Our target is a CC domain-containing protein from Strongyloidea: MQQLSVVLFAAFVCTVLTSSPKAVGPCILDRCQRGFMCSDSECVPNPNEIEELGPCVNSLCPKTYLCNDDTCIRPIPKVRAGSEPIGPCVNNLCPDSHMCVTEDYKCYPME

We start from this antibody Fv, numbered sequentially along each chain: VH: QVQLVQSGAEVKKPGASVKVSCKASGYSYAYNVINWVRQAPGQGLEWMGWILLALGQTNYAQKVQGRVTMTADTSTSTAYMDLRSLRSDDTAVYYCARDFQDDGIYTIRVWGQGTTVTVSS VL: DIVMTQTPLSLSVTPGQPASISCKSSQSLLFFFGETGLYWYLQKPGQPPQLLIYKVSNRESGVPDRFSGSGSGTDFTLKISRVEAEDVGIYYCMQSIGNTATFGQGTKVEIK

This is the structural model for those sequences.
Amino acid sequence: MQQLSVVLFAAFVCTVLTSSPKAVGPCILDRCQRGFMCSDSECVPNPNEIEELGPCVNSLCPKTYLCNDDTCIRPIPKVRAGSEPIGPCVNNLCPDSHMCVTEDYKCYPME
Amino acid sequence: QVQLVQSGAEVKKPGASVKVSCKASGYSYAYNVINWVRQAPGQGLEWMGWILLALGQTNYAQKVQGRVTMTADTSTSTAYMDLRSLRSDDTAVYYCARDFQDDGIYTIRVWGQGTTVTVSS
Amino acid sequence: DIVMTQTPLSLSVTPGQPASISCKSSQSLLFFFGETGLYWYLQKPGQPPQLLIYKVSNRESGVPDRFSGSGSGTDFTLKISRVEAEDVGIYYCMQSIGNTATFGQGTKVEIK
Repeated sequence: MQQLSVVLFAAFVCTVLTSSPKAVGPCILDRCQRGFMCSDSECVPNPNEIEELGPCVNSLCPKTYLCNDDTCIRPIPKVRAGSEPIGPCVNNLCPDSHMCVTEDYKCYPME
Repeated sequence: QVQLVQSGAEVKKPGASVKVSCKASGYSYAYNVINWVRQAPGQGLEWMGWILLALGQTNYAQKVQGRVTMTADTSTSTAYMDLRSLRSDDTAVYYCARDFQDDGIYTIRVWGQGTTVTVSS
Repeated sequence: DIVMTQTPLSLSVTPGQPASISCKSSQSLLFFFGETGLYWYLQKPGQPPQLLIYKVSNRESGVPDRFSGSGSGTDFTLKISRVEAEDVGIYYCMQSIGNTATFGQGTKVEIK
């Protein structure tokens, strides 16, 4: 059964029953923003594409984090698919526009 | 060490737009945040907003919401601040400033040299 | 919006004497991990701002130990134990406990 609150978003062609406590909104054409996946017409965090910082404090999170079901989460940047590394990480740091990949400790360009 | 180098001074007429650039250099974590802060002549610091470079996520101060766009070019490690519909009270020095994440908490540590924008008829 | 109020707005100090600047926030700055999002910056004449103190009381690298920060909740203080000529400028407190930031009005420190 769908709650009528999703009907208020009828122009979005999505429905919401009882919202998952982790849902951040309806899917648009079965797609969600970076870090989220479409589940039962709702965008919920994708554990493989987010990092968790810890519990929210009075529904607040540090800069760049979203308070989601009492947990501060943030999307993880992606390595550019098929890219080559430019060299080793230095103390887990890379030149700007690159990220340290822990599997091989090398710096790859970000998407 | 991280350094921020900004574009040069601009003189604009009311109603025009200005786009200030801020090039970052050095080693950093993937979650670089660039703040924009301005200072009118003889006045205090006014935070305008920030951009998370890797993801393009932004947050703007209410006073400039609707007139400002902050963008980034990750391939050149350059942030941009575009302020539209300029008014004479937008005359200020515009700073970019890099946040540094420490245990999930950001601290603004490094500032660019500033870009003077003068809006006059 | 969190309002940051500094007092005094101007301070004239004899060299070698102490100085104290108050910063009050309109709400508690205690937040994530038990940390407090209160920062102090110095803007020397003709220069961009520079970080002095982060998270209330932590001195940034290279900042002399004559600078100290203290406070909790809504009331914070920056102290300079012995003001030197190089300390001239405008001091700002700033809060950053969420997705925005707010500066105080600034306190101009001069040598008399």

All the structures and binding effects we discuss are computed, and none has been measured.

## H:D99S

We begin with H:D99S in CDR-H3, which is strongly disfavored by the calculation. H: and L: mark the antibody's heavy and light chains, while target residues have no prefix. The aspartate rests against K63 and forms a salt bridge with it. Serine is shorter and uncharged, and the variant finds no reliable binding position, suggesting that the charge pair anchors the complex. The starting design remains our baseline.

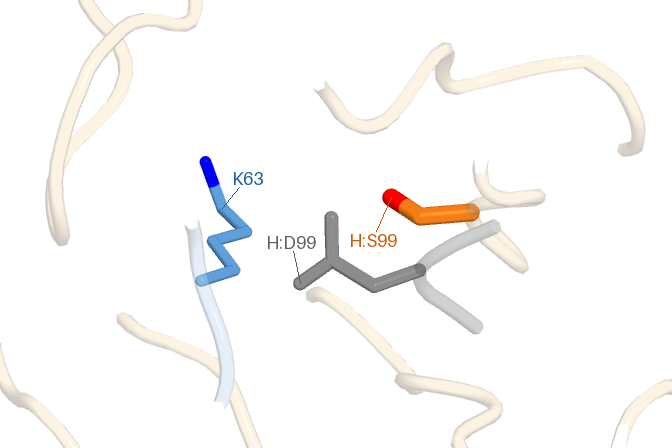
H:D99S beside K63, with the old side chain gray, the new one orange and the target blue. The close-ups each come from a single predicted structure, whose polar contacts are dashed; only those that persist from model to model count as bonds in the text.

## H:Y31S

In CDR-H1, H:Y31S comes out far behind in the prediction. The tyrosine lies against R74 and P77, whereas with serine the binding arrangement becomes uncertain. A small polar group probably cannot cover the proline ring and the arginine's hydrocarbon stem.

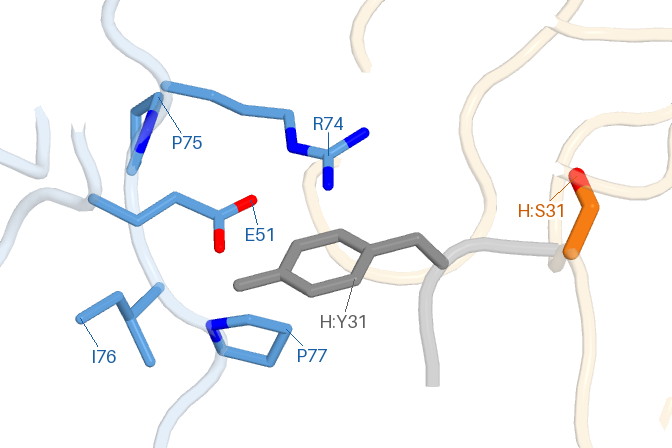
H:Y31S laid onto the baseline pose, near E51, R74 and P77.

## L:N99Q

The calculation favors L:N99Q, a replacement in CDR-L3. Asparagine hydrogen-bonds to the backbone of T64, while glutamine bonds to the backbone of C61, P62 and Y65. The extra methylene plausibly lets the same amide reach better partners in this target loop. Elsewhere, H:G26 gains a hydrogen bond to D96 and H:Q101 to R74, though H:Y27 loses touch with V90. This becomes our baseline.

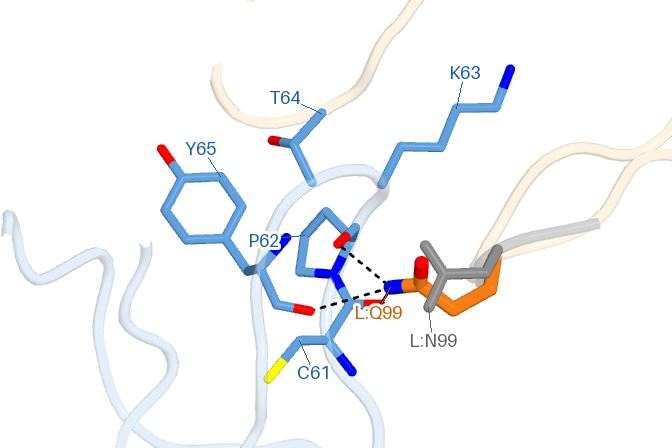
L:N99Q beside the target stretch from C61 to Y65.

## H:Y29S

Back in CDR-H1, H:Y29S comes out ahead in the prediction. The tyrosine leans on N92 and L93, while serine only grazes L93. However, H:Y27 regains V90 and H:A30 meets P77, even as H:N35 loses its hydrogen bond to K63. Removing the ring may let its neighbors settle more closely onto the target. We carry the serine forward.

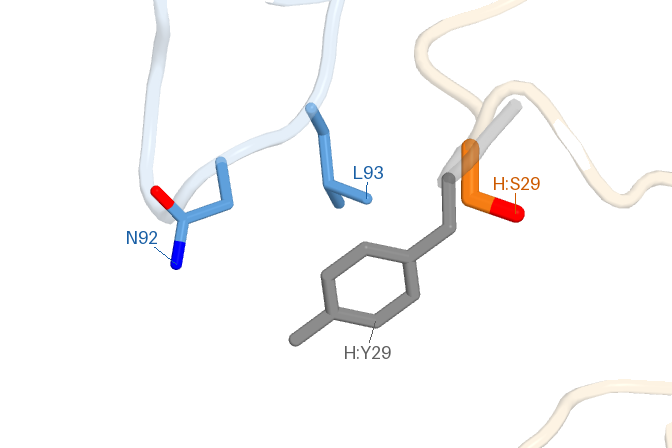
H:Y29S with target residues N92 and L93.

## H:Y27A

Nearby, H:Y27A is disfavored by the calculation. This tyrosine spreads across V90, L93, C94 and P95, but alanine reaches only L93. That largely nonpolar patch seems to need a broad side chain, so we keep the ring.

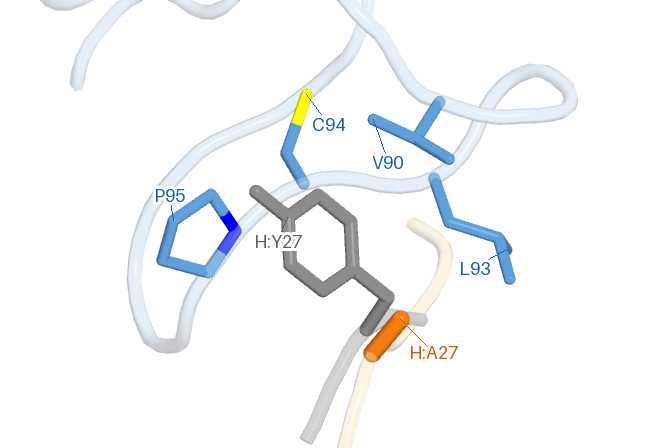
H:Y27A against V90, L93, C94 and P95.

## L:I97V

With L:I97V, the prediction is about level with the baseline. Neither side chain makes a lasting target contact, which may be why trimming a methyl group matters so little. A backbone hydrogen bond appears between H:S77 and S97 without evident benefit, and the isoleucine stays.

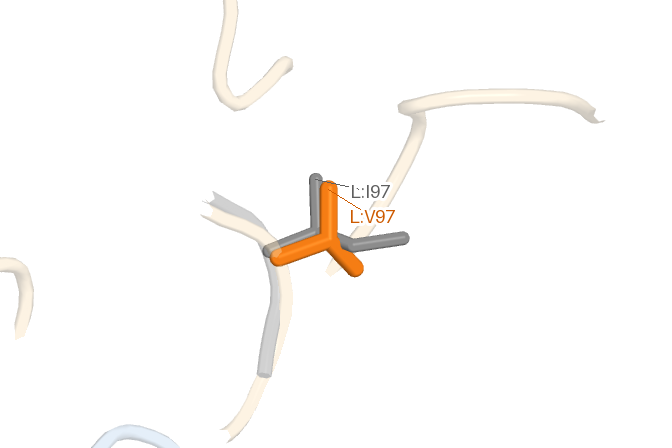
L:I97V, with no target residue close enough to draw.

## H:D99R

Reversing a charge with H:D99R puts the variant far behind in the prediction. The salt bridge to K63 is no longer possible, and no dependable complex emerges. Arginine would bring extra bulk and positive charge toward a lysine. Since neutral serine also fares badly, the simplest shared explanation is the missing negative charge.

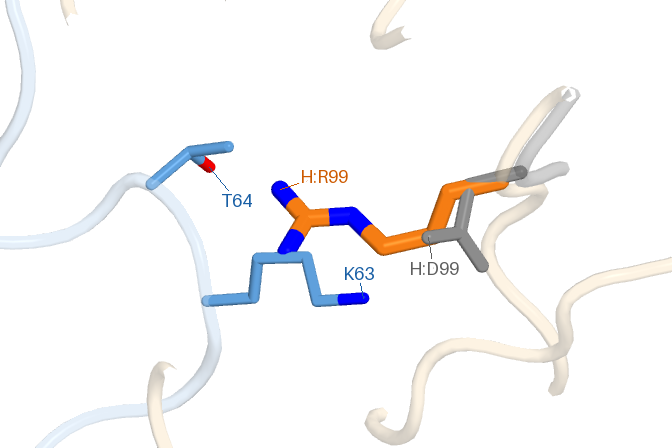
H:D99R overlaid on the baseline pose, beside K63 and T64.

## H:Y31W with L:Q99I

Together, H:Y31W and L:Q99I are heavily disfavored by the calculation. Tryptophan keeps R74 and P77 and adds P75 and I76, but gives up the hydrogen bond that the baseline's tyrosine makes to E51. Isoleucine has no side-chain amide, and the bonds to C61, P62 and Y65 disappear.

H:G26 also loses its backbone pairing with D96, and H:A30 and H:L55 come away from P77. Either the missing amide or the larger ring could be responsible, and this variant cannot separate them.

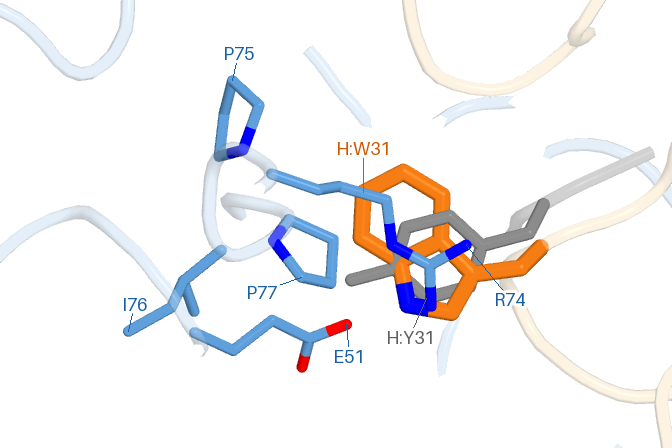
H:Y31W with E51 and the target stretch from R74 to P77.

## L:F32L

In CDR-L1, L:F32L comes out roughly even in the prediction. Phenylalanine touches C56, V57, L60, C61, P62 and C72. Leucine retains just V57 and P62, while L:G98 gains a backbone-to-backbone hydrogen bond with K63. Perhaps the remaining nonpolar contact is enough, or the new bond compensates. Our baseline keeps phenylalanine.

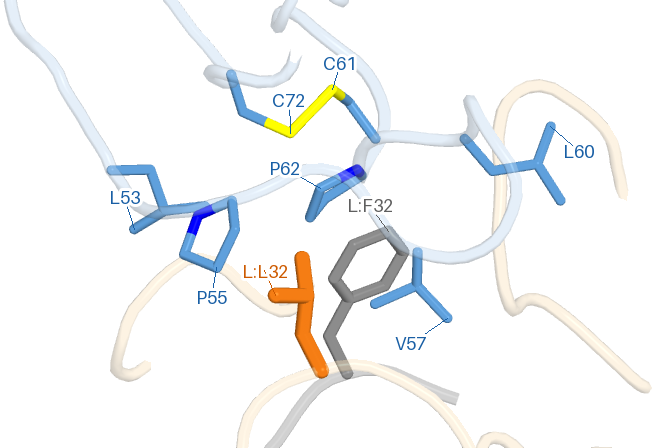
L:F32L among target residues including V57, L60, P62 and C72.

## H:Y31V

The calculation has no clear preference between H:Y31V and the baseline. Valine loses the hydrogen bond to E51 but still sits against R74 and P77, and H:S77 picks up a backbone hydrogen bond with S97. Recall how poorly serine fares here in the starting design. The comparison suggests that nonpolar contact matters more than the tyrosine's hydroxyl or aromatic character. We continue with tyrosine.

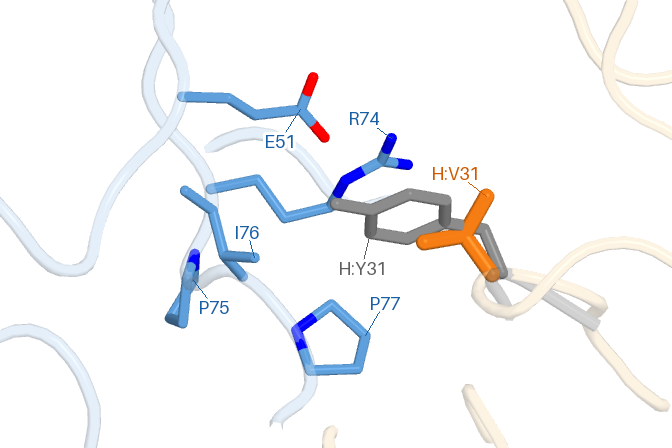
H:Y31V near E51, R74 and P77.

## L:F32L with L:Q99A

Combining L:F32L with L:Q99A leaves the variant behind in the prediction. Leucine now holds only P62, and alanine merely brushes C61 and K63 in place of glutamine's bonds to the target backbone. New contacts from H:N35 to K63 and L:F31 to V57 do not make up the difference.

Because L:F32L alone changes little, suspicion falls on the loss of glutamine, although the replacements may interact. We keep neither.

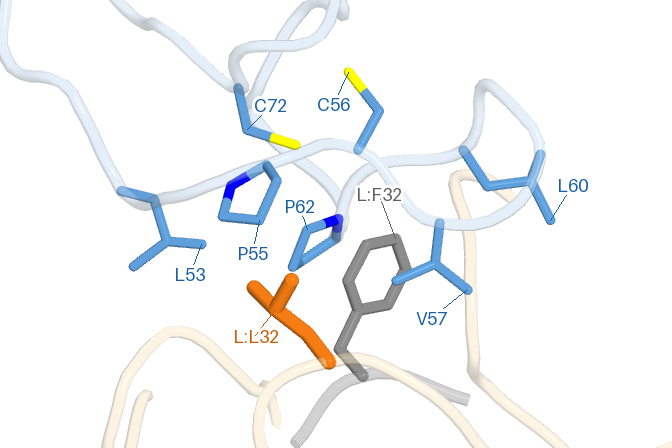
L:F32L in the paired variant, near V57, P62 and C72.

## H:D103N with L:G37M

The pairing of H:D103N and L:G37M is favored by the calculation. The aspartate has no persistent target contact, and the asparagine only skims L53. At the light-chain position, neither glycine nor methionine steadily engages the target.

Around them, H:N35 regains its hydrogen bond to K63, L:F31 reaches V57, and L:F32 trades L60 and C61 for G54. An indirect adjustment of the loops is possible, but the contacts do not clearly explain the gain or single out either replacement. Both join the baseline.

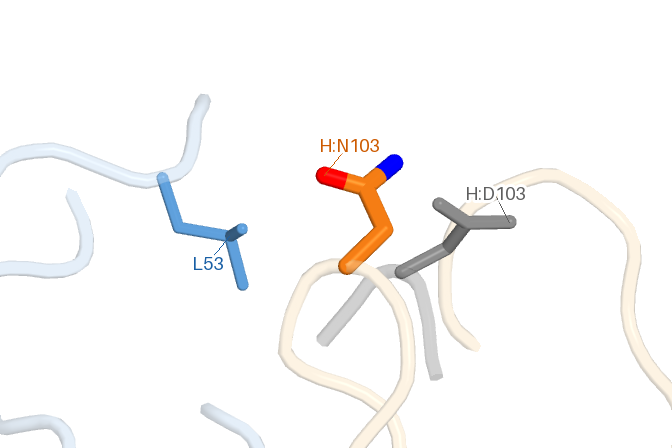
H:D103N beside target residue L53.

## H:G26E with L:I97F

The variant carrying H:G26E and L:I97F comes out behind in the prediction. Glycine hydrogen-bonds to D96 through its backbone, whereas glutamate makes no stable contact. H:S25 and H:S28 lose their bonds to D96 too, and H:W50 leaves T64. In the light chain, phenylalanine settles against L60, which isoleucine hardly reaches, and L:Q99 adds contact with P62 and K63.

Glutamate may repel D96 or disturb a backbone shape that suits glycine, though its effect is not isolated. The baseline stands.

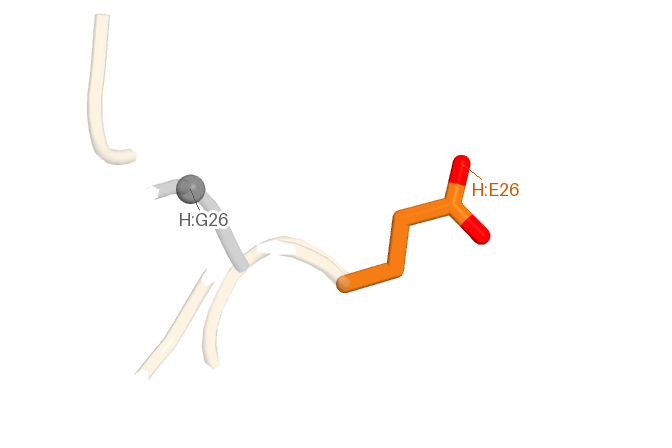
H:G26E with the baseline laid onto the variant's pose and no target residue near enough to draw.

## H:Y27L with L:F31G

The calculation strongly disfavors H:Y27L together with L:F31G. In the baseline, the tyrosine covers V90, L93, C94 and P95, and the phenylalanine covers V57, L60, C61 and P62. Neither new residue maintains target contact, and the antibody sits differently. Stripping rings from separate nonpolar patches plausibly undermines the original arrangement, but we cannot apportion the loss. Neither replacement is kept.

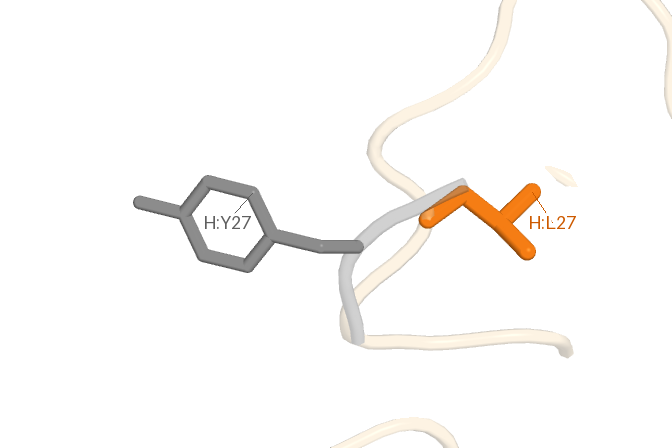
H:Y27L with the baseline superimposed on the variant's pose and no target residue within drawing range.

## What the target asks of a binder

Our best design carries H:Y29S, H:D103N, L:G37M and L:N99Q. It comes out far ahead of the start in the prediction, with a confidently modelled interface.

Here is its sequence: VH: QVQLVQSGAEVKKPGASVKVSCKASGYSSAYNVINWVRQAPGQGLEWMGWILLALGQTNYAQKVQGRVTMTADTSTSTAYMDLRSLRSDDTAVYYCARDFQDNGIYTIRVWGQGTTVTVSS VL: DIVMTQTPLSLSVTPGQPASISCKSSQSLLFFFGETMLYWYLQKPGQPPQLLIYKVSNRESGVPDRFSGSGSGTDFTLKISRVEAEDVGIYYCMQSIGQTATFGQGTKVEIK

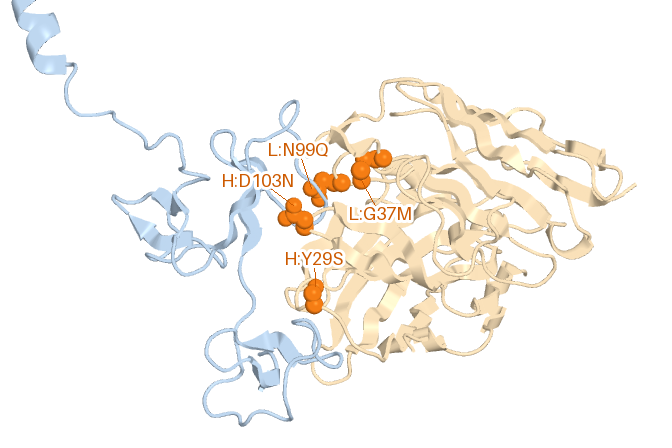
The final complex, with the target pale blue, the antibody pale orange and side chains that differ from the start as orange spheres.

Around the target's K63 loop, the predictions favor matched polar chemistry: a negative charge at H:D99, and an amide at L:Q99 long enough to reach the backbone of C61, P62 and Y65. Around D96, the favored design has hydrogen bonds from H:S25, H:G26, H:S28 and H:N32, plus a salt bridge from H:R98.

The predictions also favor covering the nonpolar patches, with a broad ring at H:Y27 and possibly at L:F31, which is changed only in a pair. Smaller nonpolar side chains can serve at H:Y31 and L:F32. At H:S29, serine is preferred to tyrosine despite touching less of the target.

The changes to avoid, by these calculations, are removing or reversing the charge facing K63, shrinking H:Y27, and putting serine at H:Y31. Paired variants argue more tentatively against giving up the L:Q99 amide or replacing H:G26 with an acidic residue.